# Reading a thioesterase interface, one substitution at a time

Asp49 is the residue to know first. It sits on a helix of the target, next to another acid, Asp48, and close to greasy neighbours: Phe46, Ala50 and Ala53 on the helix, Val23 and Leu25 on an adjacent strand. A binder here has to satisfy negative charge and cover oily surface at once.

The target is a thioesterase domain-containing protein from the marine alga *Emiliania huxleyi*; the sequence shown may be one domain of it. The binder is a nanobody, numbered sequentially along its chain. Structures and outcomes alike are computed; nothing here has been measured.

Target sequence: MPLAGITAVRRLCTAARQYPHTVQLQTRWNDNDAFGHVNNVFYYAFMDDAVNAHLIASGVQQTRFVAESSCRYLAPLQYPQPVEVGMGVTRLGRSSVSYAIGIYSHPANAIAGGPTSGGRELCATGTFVHVYVDGAGRPTPMAECTRAALEAIRMDDGSDA

Starting binder sequence: QVQLQESGGGLVQAGGSLRLSCAASGNTDSIAFTGWYRQAPGKEREFVASISRYGIEVYADSVKGRFTISRDNAKNTVYLQMNSLKPEDTAVYYCAVYARKSRRGYDYETYWGQGTQVTVSS

In the starting model, the binder's Arg53 forms a salt bridge with the target's Asp49, and Ser52 hydrogen-bonds to the same acid. Binder residues Phe33, Tyr54 and Ile56 cover the greasy surface around it. From CDR3, Arg100 and Tyr108 reach Asp48.

## Step 1: methionine in place of Glu57, serine in place of Gly105

Q: Glu57 lies in the binder's CDR2 and Gly105 in its CDR3. What happens when both change?

A: The pair is predicted to be advantageous and becomes the best design so far. The contacts don't explain why: neither position steadily touches the target before or after. Nearby, the binder's Tyr98 shifts from the target's Ile56 to Asn52. The credit can't be divided between the two substitutions.

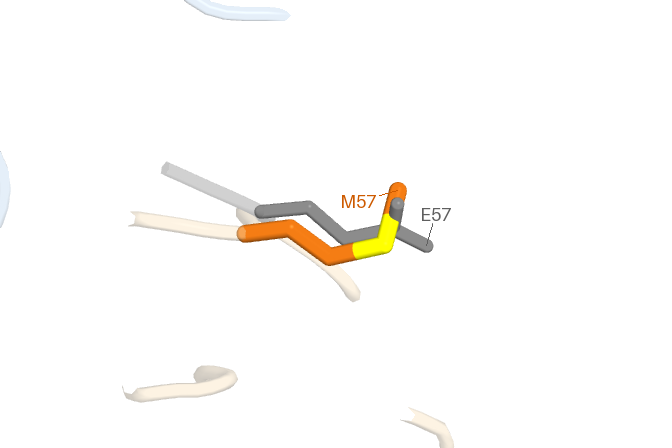
Methionine in place of Glu57, with the old side chain gray and the new one orange; no target residue is close enough to be drawn. Throughout, dashed lines are the polar contacts of just the one model drawn; the text goes by what most predictions agree on, which may be fewer bonds.

## Step 2: phenylalanine in place of Tyr54 and of Tyr108

Q: Each substitution removes a hydroxyl and keeps the ring, one in CDR2 and one in CDR3. Does the design need those hydroxyls?

A: Predicted affinity is far lower, so neither substitution is kept. Tyr54 loses its hydrogen bond to the target's Asp31 and its backbone pairing with Gln26, though Phe54 finds Phe42 and Asp49. Tyr108 gives up a hydrogen bond to Asp48, and Phe108 rests on Ile56 instead. A likely reason is that phenylalanine cannot replace the lost polar contacts, but the pair doesn't show which position matters more.

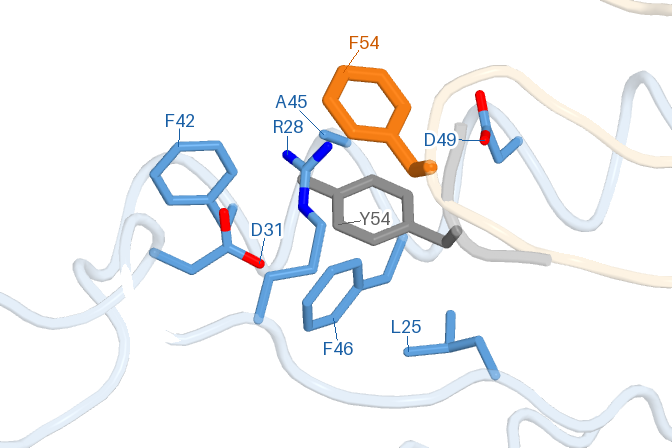
Phenylalanine in place of Tyr54, near the target's Leu25, Arg28, Asp31, Phe42, Ala45, Phe46 and Asp49.

## Step 3: histidine in place of Phe33 and of Tyr54

Q: Two aromatic residues, in CDR1 and CDR2, become smaller, more polar rings. Can the site accept them?

A: The pair is predicted to be tolerated, with binding about the same, and the best design so far stays as it was. His33 keeps all of Phe33's neighbours: Asp49, Asn52, Ala53 and Ile56. His54 holds on to Ala45 and Phe46 but loses the hydrogen bond to Asp31. The salt bridge between the binder's Arg53 and the target's Asp49 also disappears, while Ser52 gains a hydrogen bond to that acid. Perhaps these gains and losses offset each other.

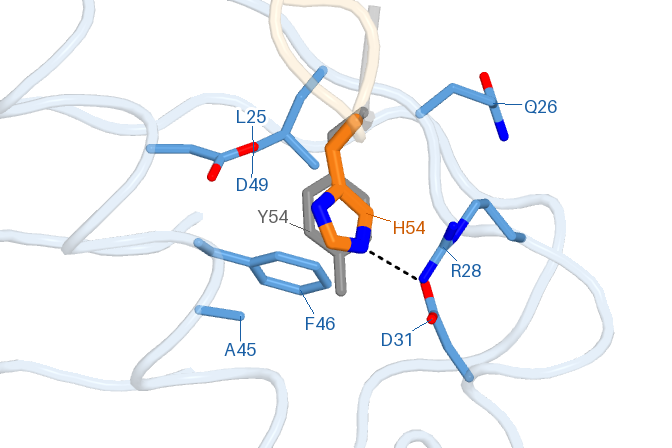
Histidine in place of Tyr54, near the target's Leu25, Gln26, Arg28, Asp31, Ala45, Phe46 and Asp49.

## Step 4: asparagine in place of Ser52, methionine in place of Arg53

Q: These CDR2 neighbours both face the target's Asp49. What if one grows and the other loses its charge?

A: The pair is predicted to be strongly damaging and is dropped. Before it, Arg53 makes a salt bridge with Asp49 and Ser52 lies only lightly against it. Afterwards the model gives no reliable placement, so there are no new contacts to read. Losing the salt bridge is a tempting explanation, but step 3 loses it too without a predicted penalty. The cause stays open.

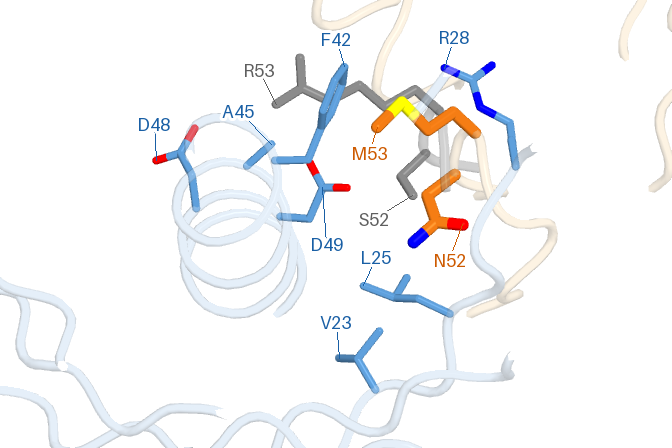
Methionine in place of Arg53 and asparagine in place of Ser52, near the target's Val23, Leu25, Arg28, Phe42, Ala45, Asp48 and Asp49.

## Step 5: glutamate in place of Val58

Q: A greasy CDR2 side chain becomes an acid. How does the site respond?

A: Predicted affinity is higher, and Glu58 is carried forward in the new best design so far. Val58 rests on the target's Ala53 and Ala57; Glu58 hydrogen-bonds to His21 and also touches Val23 and Ala53. The inferred benefit is a polar partner for the histidine. The whole pose shifts as well, and Arg53 loses its salt bridge with Asp49 while Ser52 gains a hydrogen bond there.

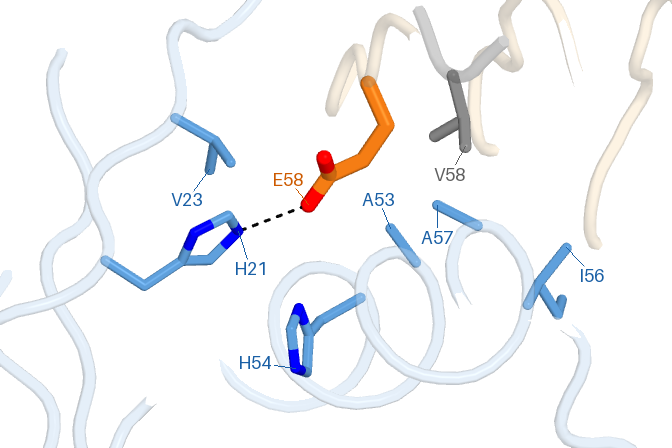
Glutamate in place of Val58, near the target's His21, Val23, Ala53, His54, Ile56 and Ala57.

## Step 6: leucine in place of Met57, serine in place of Tyr108

Q: One CDR2 side chain swaps for another greasy one, and a CDR3 aromatic shrinks to a small polar residue. Is either position forgiving?

A: Together they are predicted to be strongly damaging, and both are rejected. In the shifted pose, Met57 pairs backbone to backbone with the target's Gln24 and lies along Leu25 and Gln26; Leu57 has no steady contact. Tyr108 has only faint contacts, and Ser108 has none. Loss of the strand contacts at position 57 may be the larger part, though the pair can't prove it.

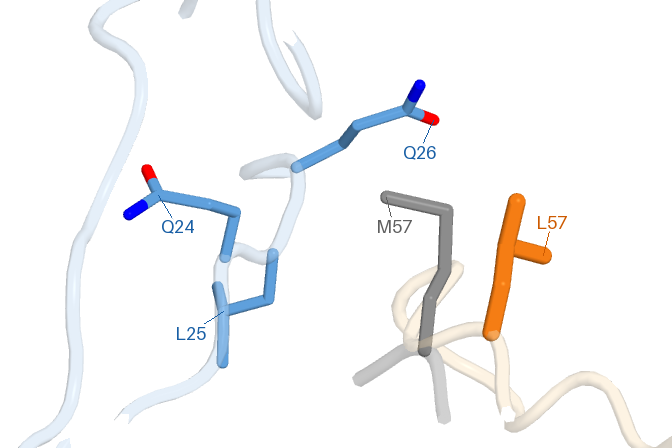
Leucine in place of Met57, near the target's Gln24, Leu25 and Gln26.

## Step 7: valine in place of Ile56

Q: This CDR2 side chain becomes slightly smaller but stays greasy. Does the size matter?

A: Hardly: the substitution is predicted to be tolerated, and the best design so far keeps Ile56. Val56 still touches Val23, Leu25, Asp49 and Ala50 on the target, and adds Phe46. Similar oily character probably accounts for the similar result.

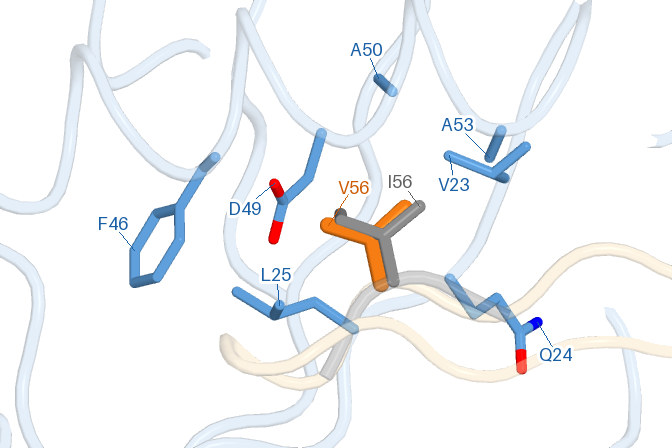
Valine in place of Ile56, near the target's Val23, Gln24, Leu25, Phe46, Asp49, Ala50 and Ala53.

## Step 8: tyrosine in place of Phe33, glutamine in place of Ile56

Q: CDR1 gains a hydroxyl, and CDR2 exchanges an oily side chain for a polar one. What follows?

A: Predicted affinity is far lower, and the best design so far is unchanged. Phe33 and Ile56 had covered the greasy surface from Val23 and Leu25 to Ala53 and Ile56; the new pair has no trustworthy pose. Polar glutamine probably suits the oily patch poorly, but tyrosine's share is unknown.

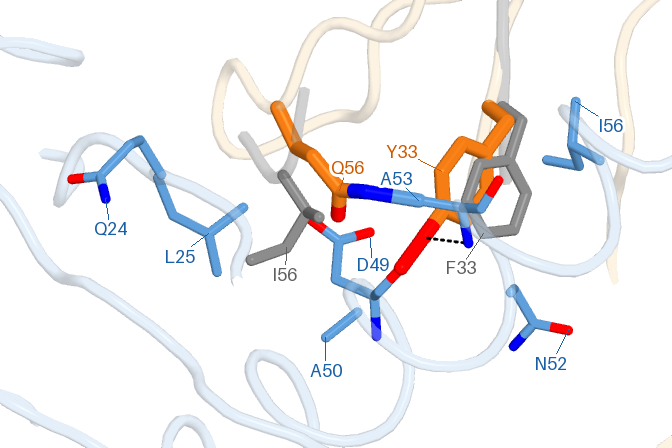
Tyrosine in place of Phe33 and glutamine in place of Ile56, near the target's Gln24, Leu25, Asp49, Ala50, Asn52, Ala53 and Ile56.

## Step 9: alanine in place of Glu58, glutamine in place of Asp107

Q: One acid in CDR2 is cut back, and another in CDR3 loses its charge. Can the design spare them?

A: Not as a pair: it is predicted to be strongly damaging and is not kept. Ala58 loses the hydrogen bond to the target's His21 and keeps only a slight touch on Ala57. Gln107 still lies against Thr63 but without Asp107's hydrogen bond. The missing polar contacts are a plausible reason, with the two positions unresolved.

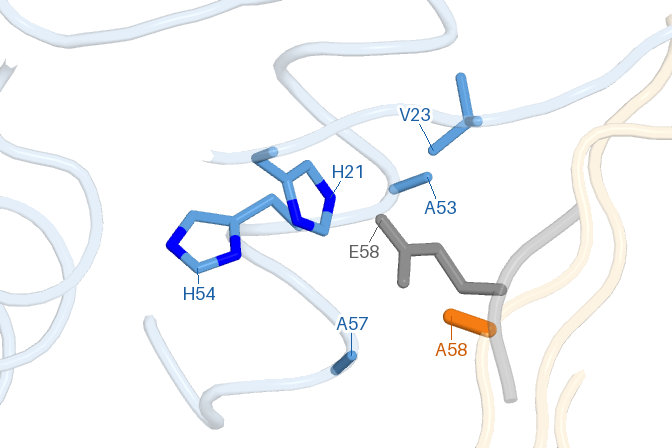
Alanine in place of Glu58, near the target's His21, Val23, Ala53, His54 and Ala57.

## Step 10: leucine in place of Gly55, histidine in place of Thr110

Q: The smallest residue in CDR2 becomes bulky, and a CDR3 threonine becomes a ring. Is there room?

A: Predicted affinity falls by a large margin, and both substitutions are discarded. Gly55 pairs through its backbone with the target's Gln26; Leu55 touches Gln26 but loses that pairing. Thr110's hydrogen bond to Gln61 goes too. Leucine's added bulk may disturb the close backbone approach, though His110 could contribute.

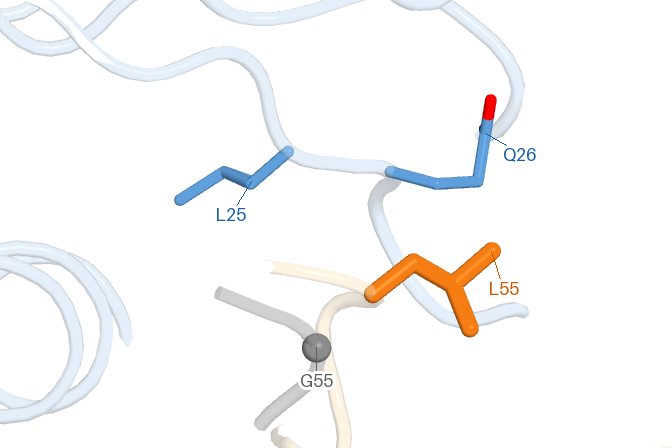
Leucine in place of Gly55, near the target's Leu25 and Gln26.

## Step 11: threonine in place of Glu58, lysine in place of Asp107

Q: Position 58 takes a short polar side chain, and position 107 reverses its charge. Do these serve as well?

A: No, the combination is predicted to be strongly damaging, leaving the best design so far in place. Thr58 rests on the target's Ala57, without the hydrogen bond to His21. Lys107 only grazes Thr63, where Asp107 had a hydrogen bond. Threonine is probably too short to do glutamate's job, but lysine is not cleared.

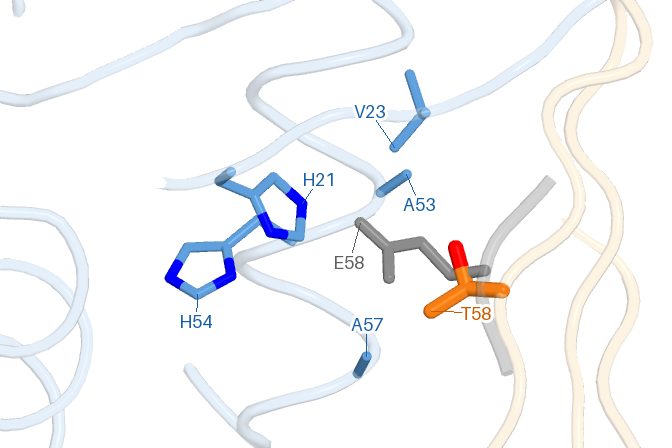
Threonine in place of Glu58, near the target's His21, Val23, Ala53, His54 and Ala57.

## Step 12: proline in place of Ile51, arginine in place of Tyr98

Q: A rigid residue enters CDR2 while a CDR3 aromatic becomes a long, charged side chain. Does the interface hold?

A: The pair is predicted to be strongly damaging and is rejected. Ile51 had rested on the target's Gln26, and Tyr98 on Ile56 and Gln61; the model places neither replacement reliably. Trading an aromatic for a charge beside Ile56 is one possible cause, and proline's rigidity is not ruled out.

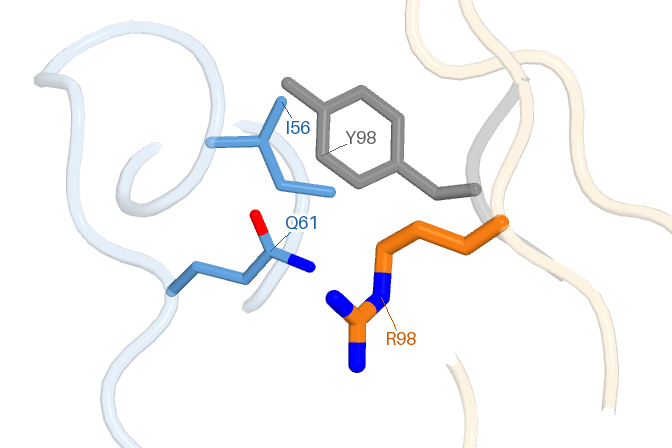
Arginine in place of Tyr98, laid onto the earlier design's pose, near the target's Ile56 and Gln61.

## Step 13: valine in place of Ala99, glutamine in place of Asp107

Q: Gln107 returns, now beside a slightly larger greasy residue in CDR3. What is the result this time?

A: Predicted affinity is higher, and both substitutions join the best design so far. Gln107 keeps the hydrogen bond to the target's Thr63, while Val99, like Ala99, has no steady contact. The binder's Tyr106 gains a backbone pairing with Arg64 and contact with His130. The inference is that Gln107 was not the main fault in step 9, which turns suspicion towards Ala58.

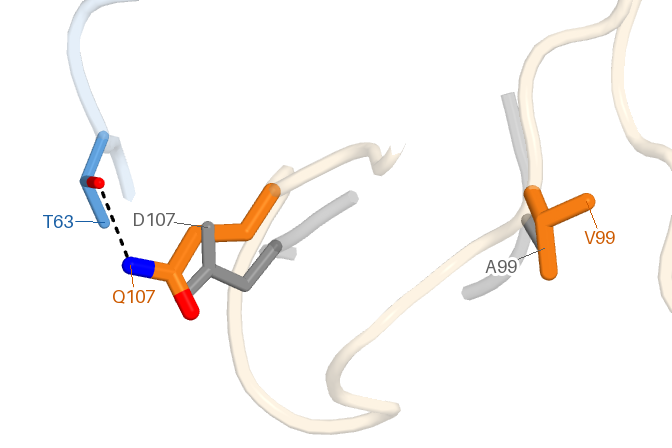
Glutamine in place of Asp107 and valine in place of Ala99, near the target's Thr63.

## Step 14: leucine in place of Glu58 and of Tyr106

Q: Two polar-capable side chains, in CDR2 and CDR3, become purely greasy. Does oiliness compensate?

A: It does not: the pair is predicted to be damaging and is not kept. Leu58 touches the target's Ala53 and Ala57 but can't hydrogen-bond to His21. Leu106 keeps Arg64 and His130 while losing the hydrogen bond to Asp48 and the contact with Val66. Lost polar contacts are the likely theme, shared in unknown proportion.

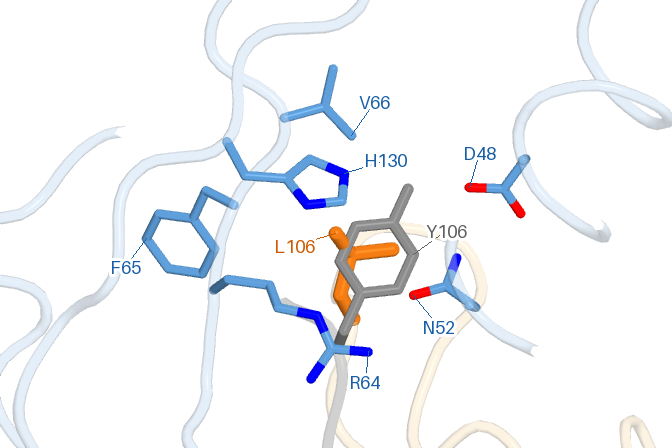
Leucine in place of Tyr106, near the target's Asp48, Asn52, Arg64, Phe65, Val66 and His130.

## Step 15: threonine in place of Ile51, phenylalanine in place of Tyr106

Q: Here Tyr106 keeps its ring but loses its hydroxyl, and Ile51 becomes smaller and more polar. Is the ring enough?

A: Predicted affinity is lower, so the best design so far stands. Phe106 retains the backbone pairing with Arg64 and most of its neighbours, but not the hydrogen bond to the target's Asp48. Thr51 makes only slight contact with Gln26. The lost hydroxyl is a reasonable suspect, although Thr51 may share the blame.

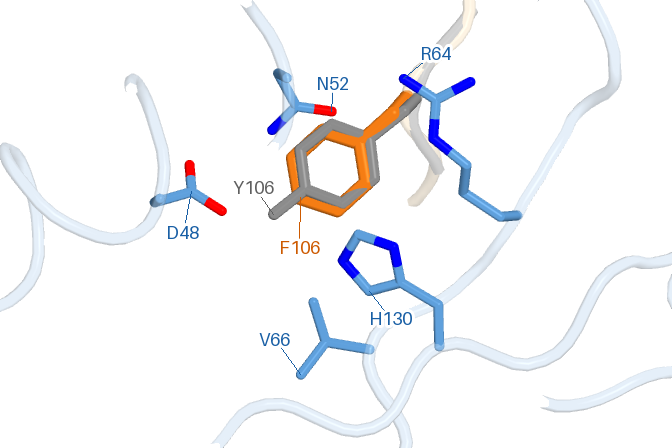
Phenylalanine in place of Tyr106, near the target's Asp48, Asn52, Arg64, Val66 and His130.

## Step 16: proline in place of Ser105

Q: A small, flexible CDR3 position becomes rigid. Does the loop suffer?

A: The substitution is predicted to be tolerated, with no clear change, and Ser105 stays. Ser105 touches the target's Phe65, whereas Pro105 touches Thr63. The binder's Arg104 also gains a hydrogen bond to the backbone of Val66. One modest contact seems to replace another.

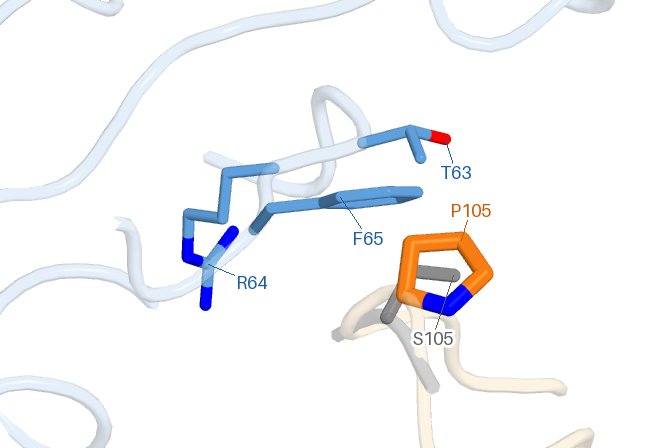
Proline in place of Ser105, near the target's Thr63, Arg64 and Phe65.

## The overall best design

The best design overall is the one reached at step 13, carrying Met57, Glu58, Val99, Ser105 and Gln107. Its predicted affinity is far higher than that of the start.

Final binder sequence: QVQLQESGGGLVQAGGSLRLSCAASGNTDSIAFTGWYRQAPGKEREFVASISRYGIMEYADSVKGRFTISRDNAKNTVYLQMNSLKPEDTAVYYCAVYVRKSRRSYQYETYWGQGTQVTVSS

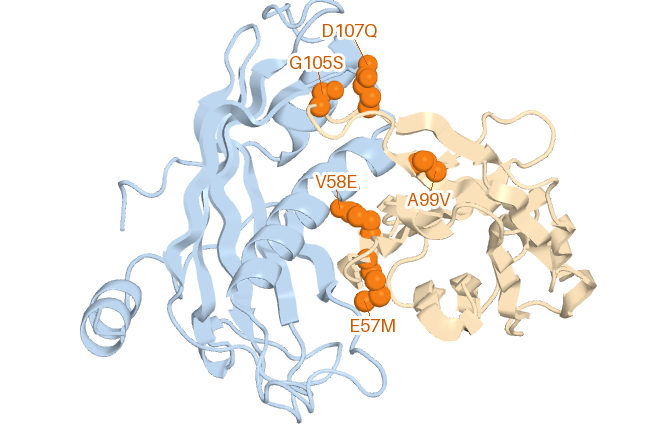
The whole final complex, with the target pale blue, the binder pale orange and the side chains that differ from the start shown as orange spheres.

## What this target wants from a binder

The clearest lesson is at position 58. The predictions favor glutamate, which meets the target's His21; it beats valine on its own, and the pairs containing alanine, threonine or leucine all fare worse.

Position 56 wants a greasy side chain against Val23, Leu25 and Ala50. Isoleucine and valine serve about equally, while glutamine appears only in a failed pair. Aromatic rings suit positions 33 and 54, where even histidine is tolerated. At position 106 the predictions favor tyrosine, which combines ring contacts with a hydrogen bond to Asp48; leucine and phenylalanine both appear in weaker pairs.

Along the target's strand, the predictions favor keeping Ile51, Gly55 and Met57 close to Gln24 and Gln26, though every replacement tried there in the shifted pose came with a partner. In CDR3, Gln107 suits Thr63, and position 105 accepts serine or proline.

What to avoid, with the same caution about pairs, is bulk at position 55, a polar side chain at 56 and the loss of glutamate at 58. A salt bridge to Asp49 looks helpful on paper, yet the best predicted design does without it.